# Designing a minibinder for a DUF427 domain-containing protein

The target is a DUF427 domain-containing protein from Methanosarcinaceae.

Target sequence: MCNVRLSWKIKWNNALLGKTKDFVFLDRIKYFLRDDLNMEYLKENDHHTTDDRGQIKYYDIVVDGKVYKNGAWSYMDYQTYSKDYSNYIAFDEDVYMST

Starting binder sequence: QLSDDDIEYIVFQAVALLFEAGVTEYSEAIADRLVRQLFSPEDQRRARRAFRRHFRQHRRNYLREQQQQ

All structures and binding outcomes here are computer predictions, not laboratory measurements.

## Step 1. Binder Glu8 and Phe12

Problem: Does changing glutamate 8 to aspartate and phenylalanine 12 to proline improve on the starting design, the first parent?

Solution: No, it is a predicted setback. In the parent, Glu8 rests against target Phe25 and Arg28, while Phe12 meets target Trp8, Phe23, Phe25 and Lys30. The variant cannot be placed reliably on the target. Proline may disrupt the first helix, though the shorter side chain at position 8 could also contribute.

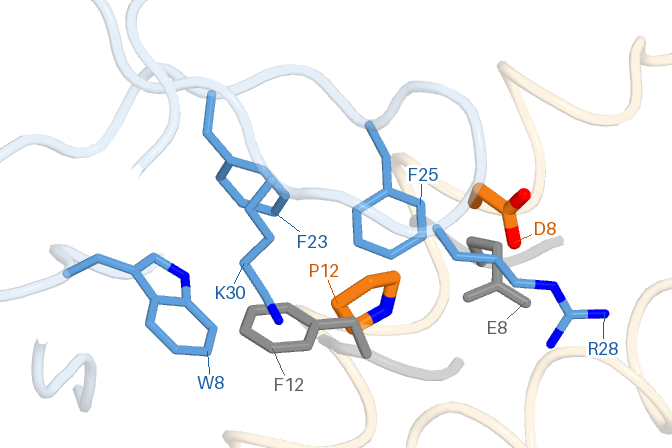
Glutamate 8 to aspartate and phenylalanine 12 to proline, with old side chains gray, new ones orange, and target Trp8, Phe23, Phe25 and Arg28 blue. Dashes in these pictures mark polar contacts in a single prediction; the text follows the consensus of the predictions, so the two can differ.

## Step 2. Binder Glu20 and His54

Problem: Is changing glutamate 20 to glutamine and histidine 54 to glutamine expected to enhance or reduce affinity?

Solution: It is expected to reduce it. Glu20 touches target Leu6 and hydrogen-bonds to target Thr99, while His54, in the third helix, lies against target Phe25. With both replaced, the binding arrangement becomes uncertain, and neither change can be singled out.

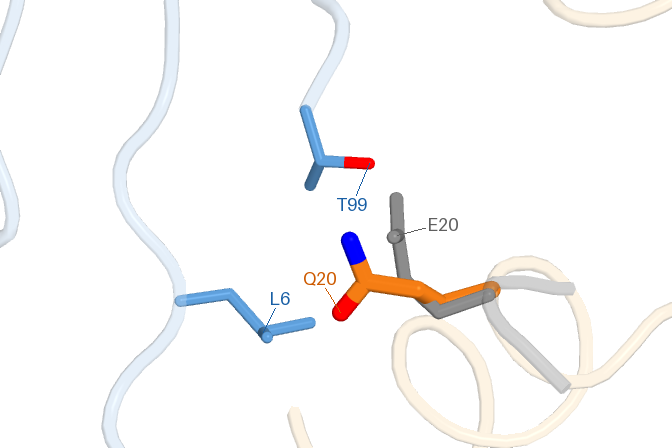
Glutamate 20 to glutamine, beside target Leu6 and Thr99.

## Step 3. Binder Glu8 and Leu17

Problem: For binding, is glutamate 8 to arginine with leucine 17 to phenylalanine an upgrade or a downgrade?

Solution: A predicted downgrade. Glu8 lies against target Phe25 and Arg28, and Leu17, further along the first helix, against target Met1 and Leu6. A positive charge beside the target's arginine may be unfavorable, but there is no dependable model of the new contacts.

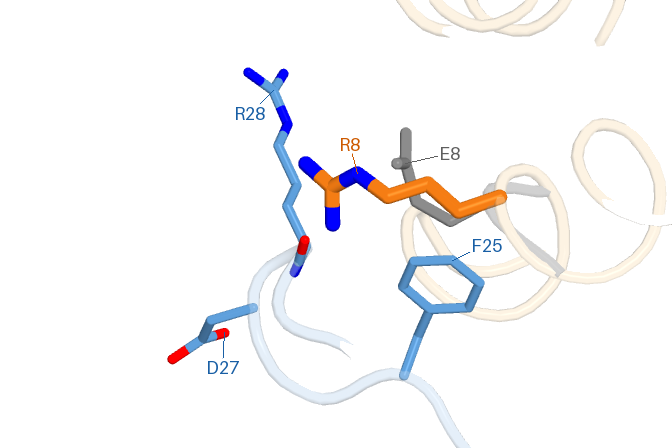
Glutamate 8 to arginine, overlaid on the parent's pose near target Phe25, Asp27 and Arg28.

## Step 4. Binder Gln13 and Leu34

Problem: What happens to binding on changing glutamine 13 to asparagine and leucine 34 to isoleucine?

Solution: Predicted binding increases greatly, and this variant becomes the parent. Gln13 sits against target Phe23, which the shorter Asn13 only grazes. Position 34, in the second helix, has no lasting target contact before or after. Elsewhere, binder Phe12 gains contact with target Met97, and binder Glu20 settles against target Thr99. The helices may seat differently, but the contacts do not reveal which change is responsible.

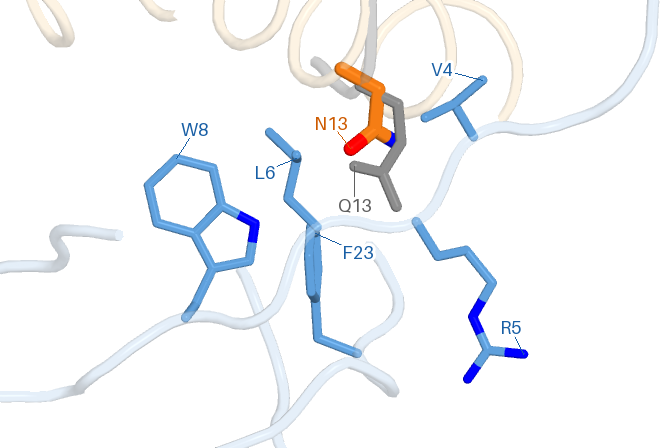
Glutamine 13 to asparagine, near target Leu6, Trp8 and Phe23.

## Step 5. Binder Asp5 and Tyr9

Problem: Is aspartate 5 to glutamate with tyrosine 9 to glutamate an improvement over the parent?

Solution: No, it is predicted to be far worse. Asp5, early in the first helix, touches target Phe25 and Leu26 and hydrogen-bonds to the backbone of target Asp27 and Arg28. Tyr9 lies on target Phe23 and Phe25. No convincing complex emerges for the variant. Extra length at position 5 could spoil the hydrogen bonds, and a charge at position 9 probably suits the aromatic surface poorly.

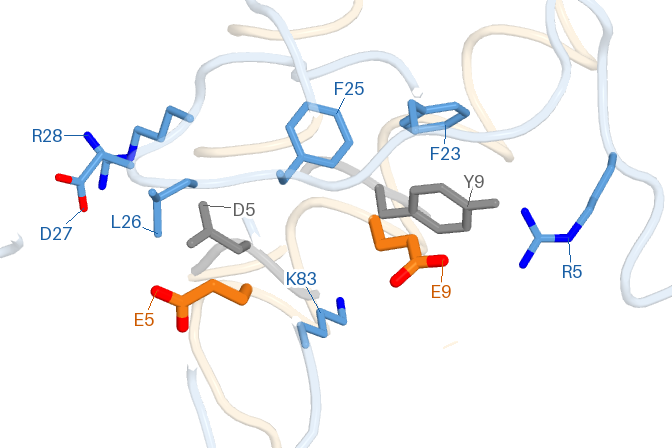
Aspartate 5 to glutamate and tyrosine 9 to glutamate, near target Phe23, Phe25, Asp27 and Arg28.

## Step 6. Binder Glu8 and Asn13

Problem: Should glutamate 8 to aspartate with asparagine 13 to phenylalanine enhance or reduce affinity?

Solution: A large reduction is expected. Aspartate may fall short of target Phe25 and Arg28, which Glu8 reaches. Phenylalanine may crowd the spot where Asn13 just brushes target Phe23. Both ideas are tentative, since the variant's placement is unresolved.

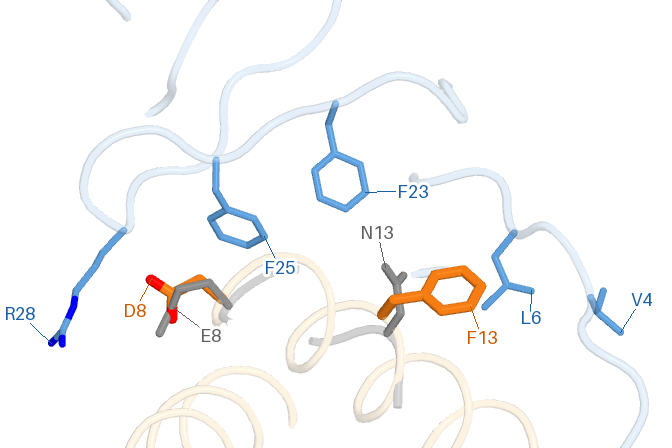
Glutamate 8 to aspartate and asparagine 13 to phenylalanine, near target Phe23, Phe25 and Arg28.

## Step 7. Binder Asn61

Problem: Is asparagine 61 to valine an upgrade or a downgrade for binding?

Solution: A steep downgrade in the prediction. Asn61, in the third helix, only skims target Tyr96 and Met97, yet with valine the binder has no well-defined position. Such light contacts do not explain the loss. The site may need a polar group, or valine's branched shape may suit the helix poorly.

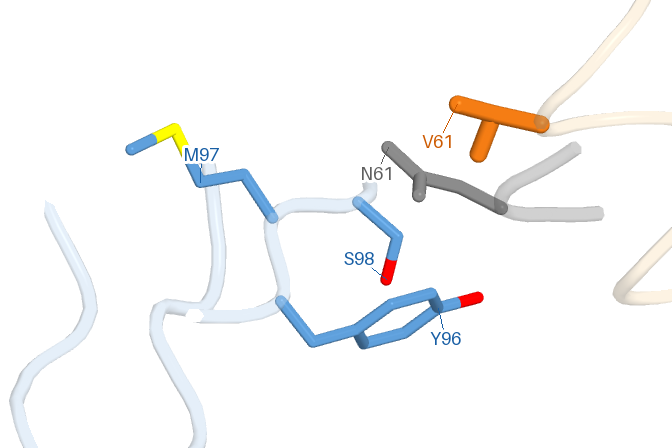
Asparagine 61 to valine, beside target Tyr96, Met97 and Ser98.

## Step 8. Binder Leu17 and Glu65

Problem: How does binding respond to changing leucine 17 to phenylalanine and glutamate 65 to aspartate?

Solution: Predicted binding stays put, and the parent is kept. Position 17 trades target Leu6 for target Met1 and Val4, remaining among hydrophobic partners. Like Glu65, Asp65 forms a salt bridge with target Lys11, while the hydrogen bond moves from target Tyr96 to Ser98. Both changes preserve the kind of interaction, which may explain the tie, although opposing effects could also cancel.

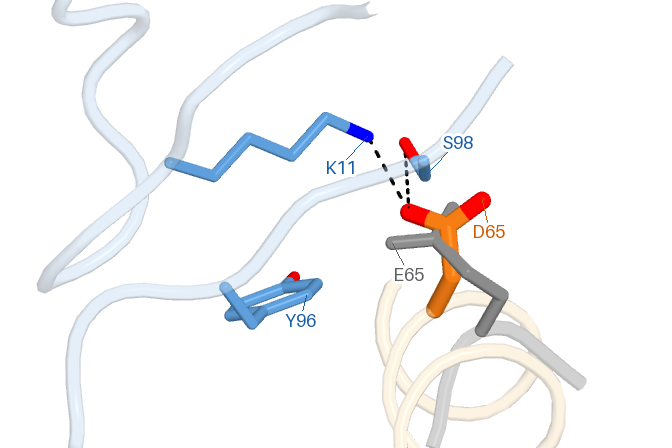
Glutamate 65 to aspartate, beside target Lys11, Tyr96 and Ser98.

## Step 9. Binder Leu17

Problem: Does leucine 17 to lysine improve on the parent?

Solution: No, modelled binding is much weaker. Leu17 rests on target Leu6, whereas Lys17 meets target Val4. Binder Glu20 also stops packing against target Thr99, and binder Glu65 loses its hydrogen bond to target Tyr96. A charged side chain probably fits this hydrophobic patch poorly, with effects that spread along the interface.

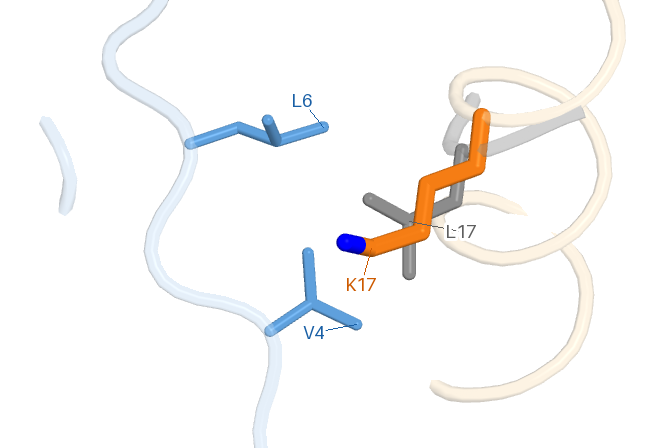
Leucine 17 to lysine, beside target Val4 and Leu6.

## Step 10. Binder Glu8

Problem: Is glutamate 8 to arginine, on its own, expected to enhance or reduce affinity?

Solution: It is expected to reduce it sharply. Glu8 contacts target Phe25 and Arg28, while the variant has no trustworthy bound structure. Here the charge reversal is isolated, and repulsion from the target's arginine or added bulk is a plausible cause.

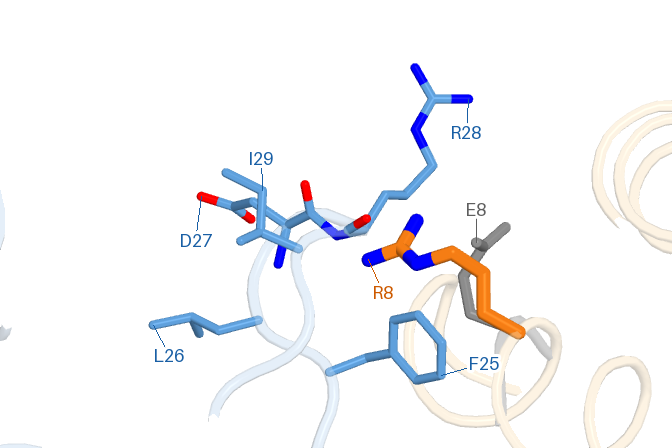
Glutamate 8 to arginine, overlaid on the parent's pose near target Phe25, Asp27 and Arg28.

## Step 11. Binder Glu8 and Ala16

Problem: Is glutamate 8 to glutamine with alanine 16 to valine an upgrade or a downgrade?

Solution: A large predicted downgrade. Glutamine keeps the length of Glu8 but removes its negative charge beside target Arg28. Valine adds bulk where Ala16, in the first helix, meets target Trp8. Either could hurt, and the new contacts are too uncertain to tell.

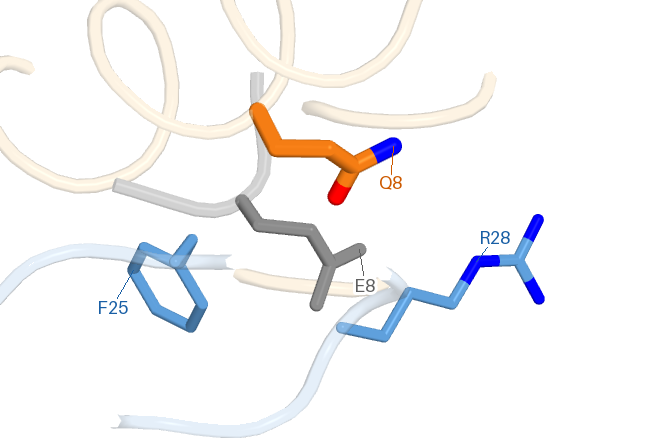
Glutamate 8 to glutamine, beside target Phe25 and Arg28.

## Step 12. Binder Asp5

Problem: What does changing aspartate 5 to threonine do to binding?

Solution: Computed binding falls steeply, and the binder's placement becomes unclear. Asp5 sits near the like charge of target Asp27, so a neutral replacement might seem helpful. However, its hydrogen bonds to the target backbone at Asp27 and Arg28 probably matter more, and threonine's hydroxyl may not reproduce them.

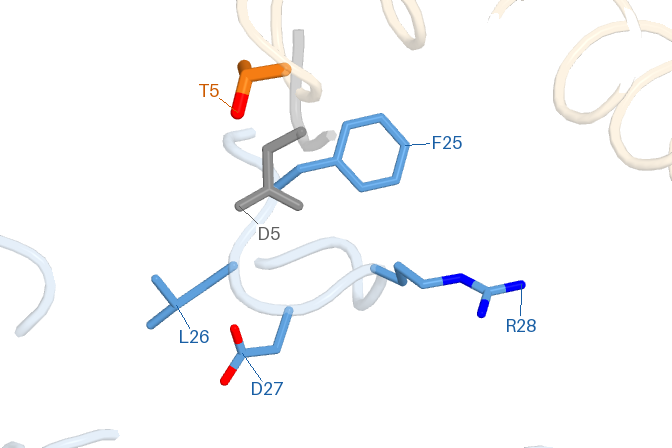
Aspartate 5 to threonine, beside target Phe25, Leu26, Asp27 and Arg28.

## Step 13. Binder Phe12

Problem: Is phenylalanine 12 to alanine an improvement over the parent?

Solution: Yes, it is a predicted improvement and becomes the new parent. Phe12 touches target Trp8, Phe23, Phe25, Lys30 and Met97, of which Ala12 keeps only Phe25. Target Thr99 switches its packing and hydrogen bond from binder Glu20 to binder His58, and binder Asn61 gains a hydrogen bond to the backbone of target Met97. Removing the ring may let the third helix settle better, so a side chain with many contacts is not necessarily helping.

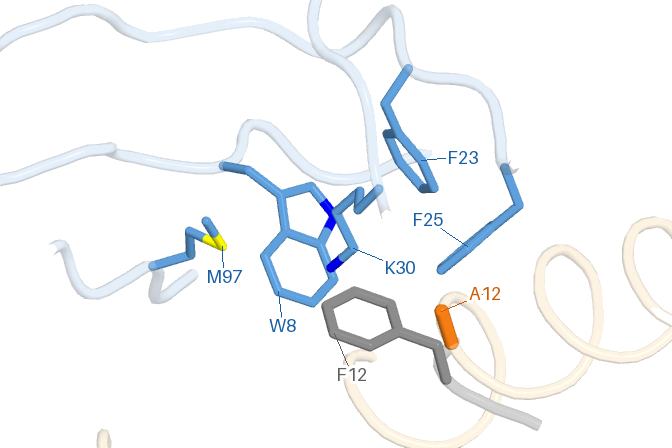
Phenylalanine 12 to alanine, among target Trp8, Phe23, Phe25, Lys30 and Met97.

## Step 14. Binder Asp5

Problem: Should aspartate 5 to leucine enhance or reduce affinity?

Solution: A strong reduction is expected. Leucine branches like aspartate, but its side chain cannot hydrogen-bond to the backbone of target Asp27 and Arg28. The variant finds no reliable fit, suggesting that similar shape is not enough.

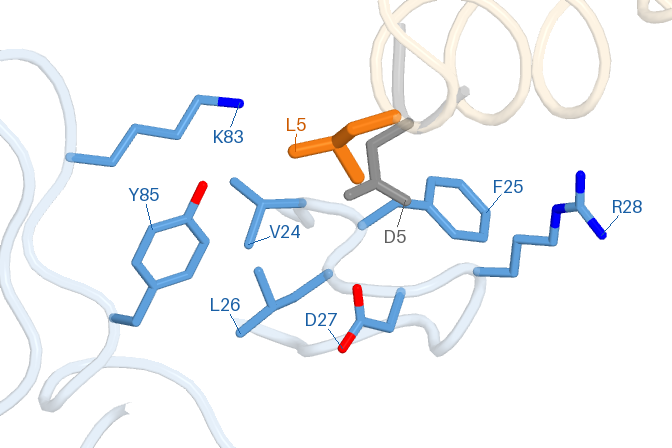
Aspartate 5 to leucine, overlaid on the parent's pose near target Phe25, Leu26, Asp27 and Arg28.

## Step 15. Binder Asp5

Problem: For binding, is aspartate 5 to phenylalanine an upgrade or a downgrade?

Solution: A severe predicted downgrade. A ring could in principle extend the contact that Asp5 makes with target Phe25 and Leu26, but no credible binding arrangement appears. Hydrophobic surface seems a poor substitute for hydrogen bonds to the target's loop.

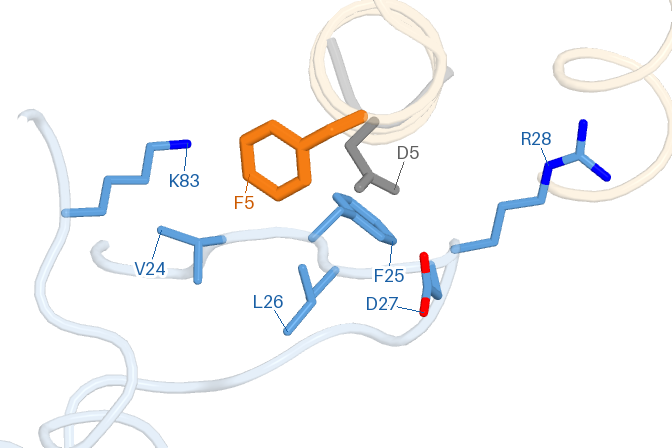
Aspartate 5 to phenylalanine, overlaid on the parent's pose near target Phe25, Leu26, Asp27 and Arg28.

## Step 16. Binder Tyr9 and Ala12

Problem: What happens to binding with tyrosine 9 to phenylalanine and alanine 12 to proline?

Solution: Predicted binding decreases greatly. In the parent, Tyr9 covers target Phe23 and Phe25, and Ala12 also touches the latter. The variant's contacts cannot be read with confidence. Proline within a helix is the likelier cause, as in step 1, but losing the tyrosine hydroxyl is not tested separately.

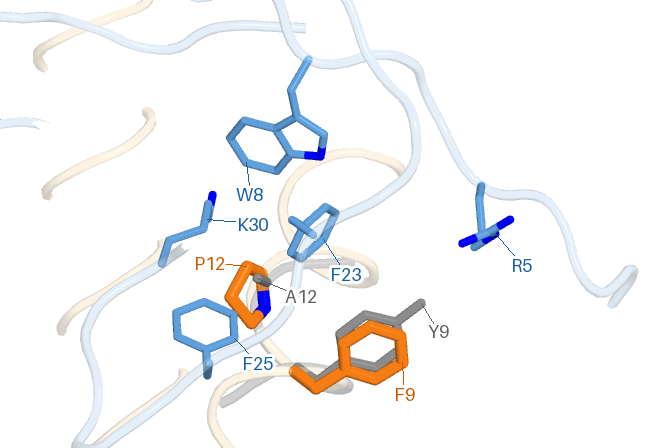
Tyrosine 9 to phenylalanine and alanine 12 to proline, overlaid on the parent's pose near target Trp8, Phe23 and Phe25.

## Step 17. Binder Arg53

Problem: Does arginine 53 to aspartate improve on the parent?

Solution: No, it is predicted to be on par, so the parent stays. Arg53, in the third helix, is close to the positive charge of target Arg28. Asp53 removes that pairing but makes no persistent target contact, while binder Asn61 gains packing against target Met97. The apparent repulsion may cost little, perhaps because water screens it.

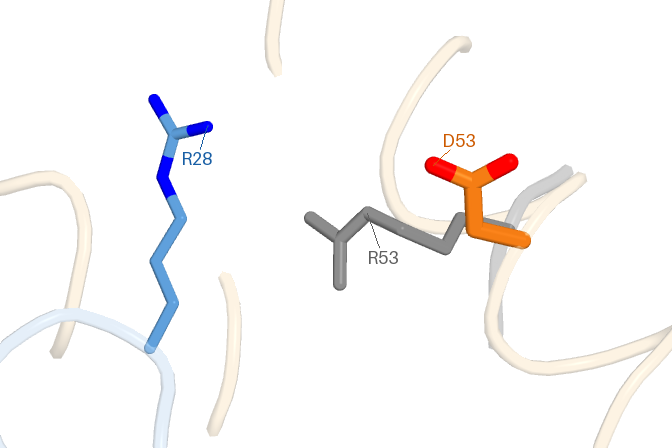
Arginine 53 to aspartate, near target Arg28.

## Step 18. Binder His54

Problem: Is histidine 54 to glutamine alone expected to enhance or reduce affinity?

Solution: It is expected to reduce it. His54 lies against target Phe25, which Gln54 hardly reaches. Binder Ala12 gains contact with target Phe23, apparently without making up the difference. The histidine ring probably offers a better packing surface than flexible glutamine.

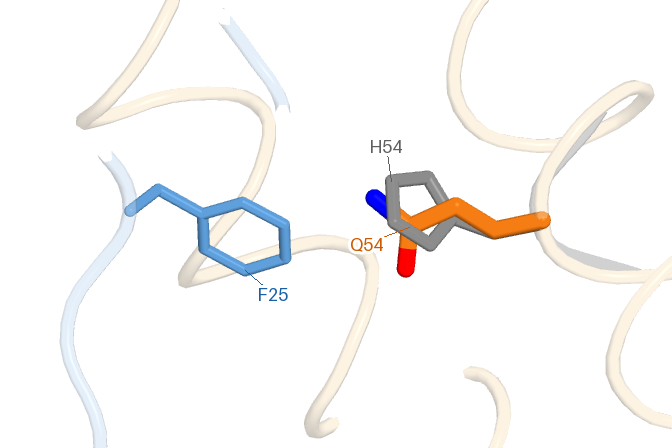
Histidine 54 to glutamine, beside target Phe25.

## The resulting design

The best design comes from step 13 and is predicted to bind far better than the start. It carries glutamine 13 to asparagine, leucine 34 to isoleucine and phenylalanine 12 to alanine.

Final binder sequence: QLSDDDIEYIVANAVALLFEAGVTEYSEAIADRIVRQLFSPEDQRRARRAFRRHFRQHRRNYLREQQQQ

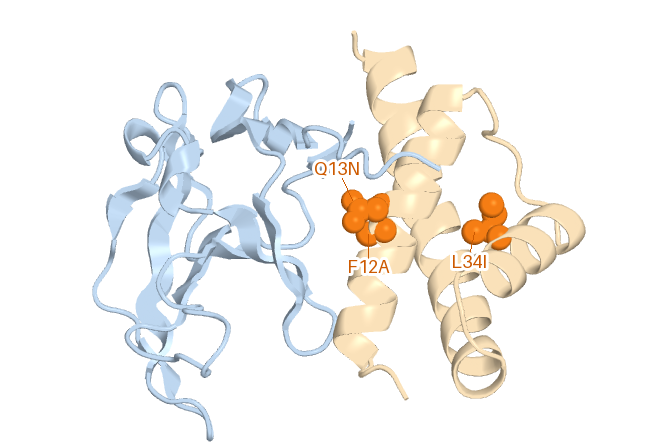
The whole final complex, with the target pale blue, the binder pale orange and the side chains that differ from the start as orange spheres.

## What this target wants from a binder

The predictions favor a binder that surrounds target Phe25 and grips the adjoining loop. Binder position 5 is best as aspartate, hydrogen-bonded to the backbone of target Asp27 and Arg28. Binder Glu8, Tyr9 and His54 complete this patch, favoring a long acidic side chain and two rings, though Tyr9 is never changed alone.

Further along the first helix, the predictions favor small alanine at position 12 and a hydrophobic residue at 17, facing target Val4 and Leu6. Binder Asn13 and Ile34 are supported only as a pair. In the third helix, polar Asn61 is worth keeping for the backbone of target Met97. The modelled contacts also suggest keeping binder His58 against target Trp8 and Thr99, and an acid at binder position 65 for target Lys11.

Predicted binding suffers with threonine, leucine or phenylalanine at binder position 5, arginine at 8, lysine at 17, glutamine at 54 and valine at 61. Proline at 12 is also best avoided, since both variants containing it fare worse.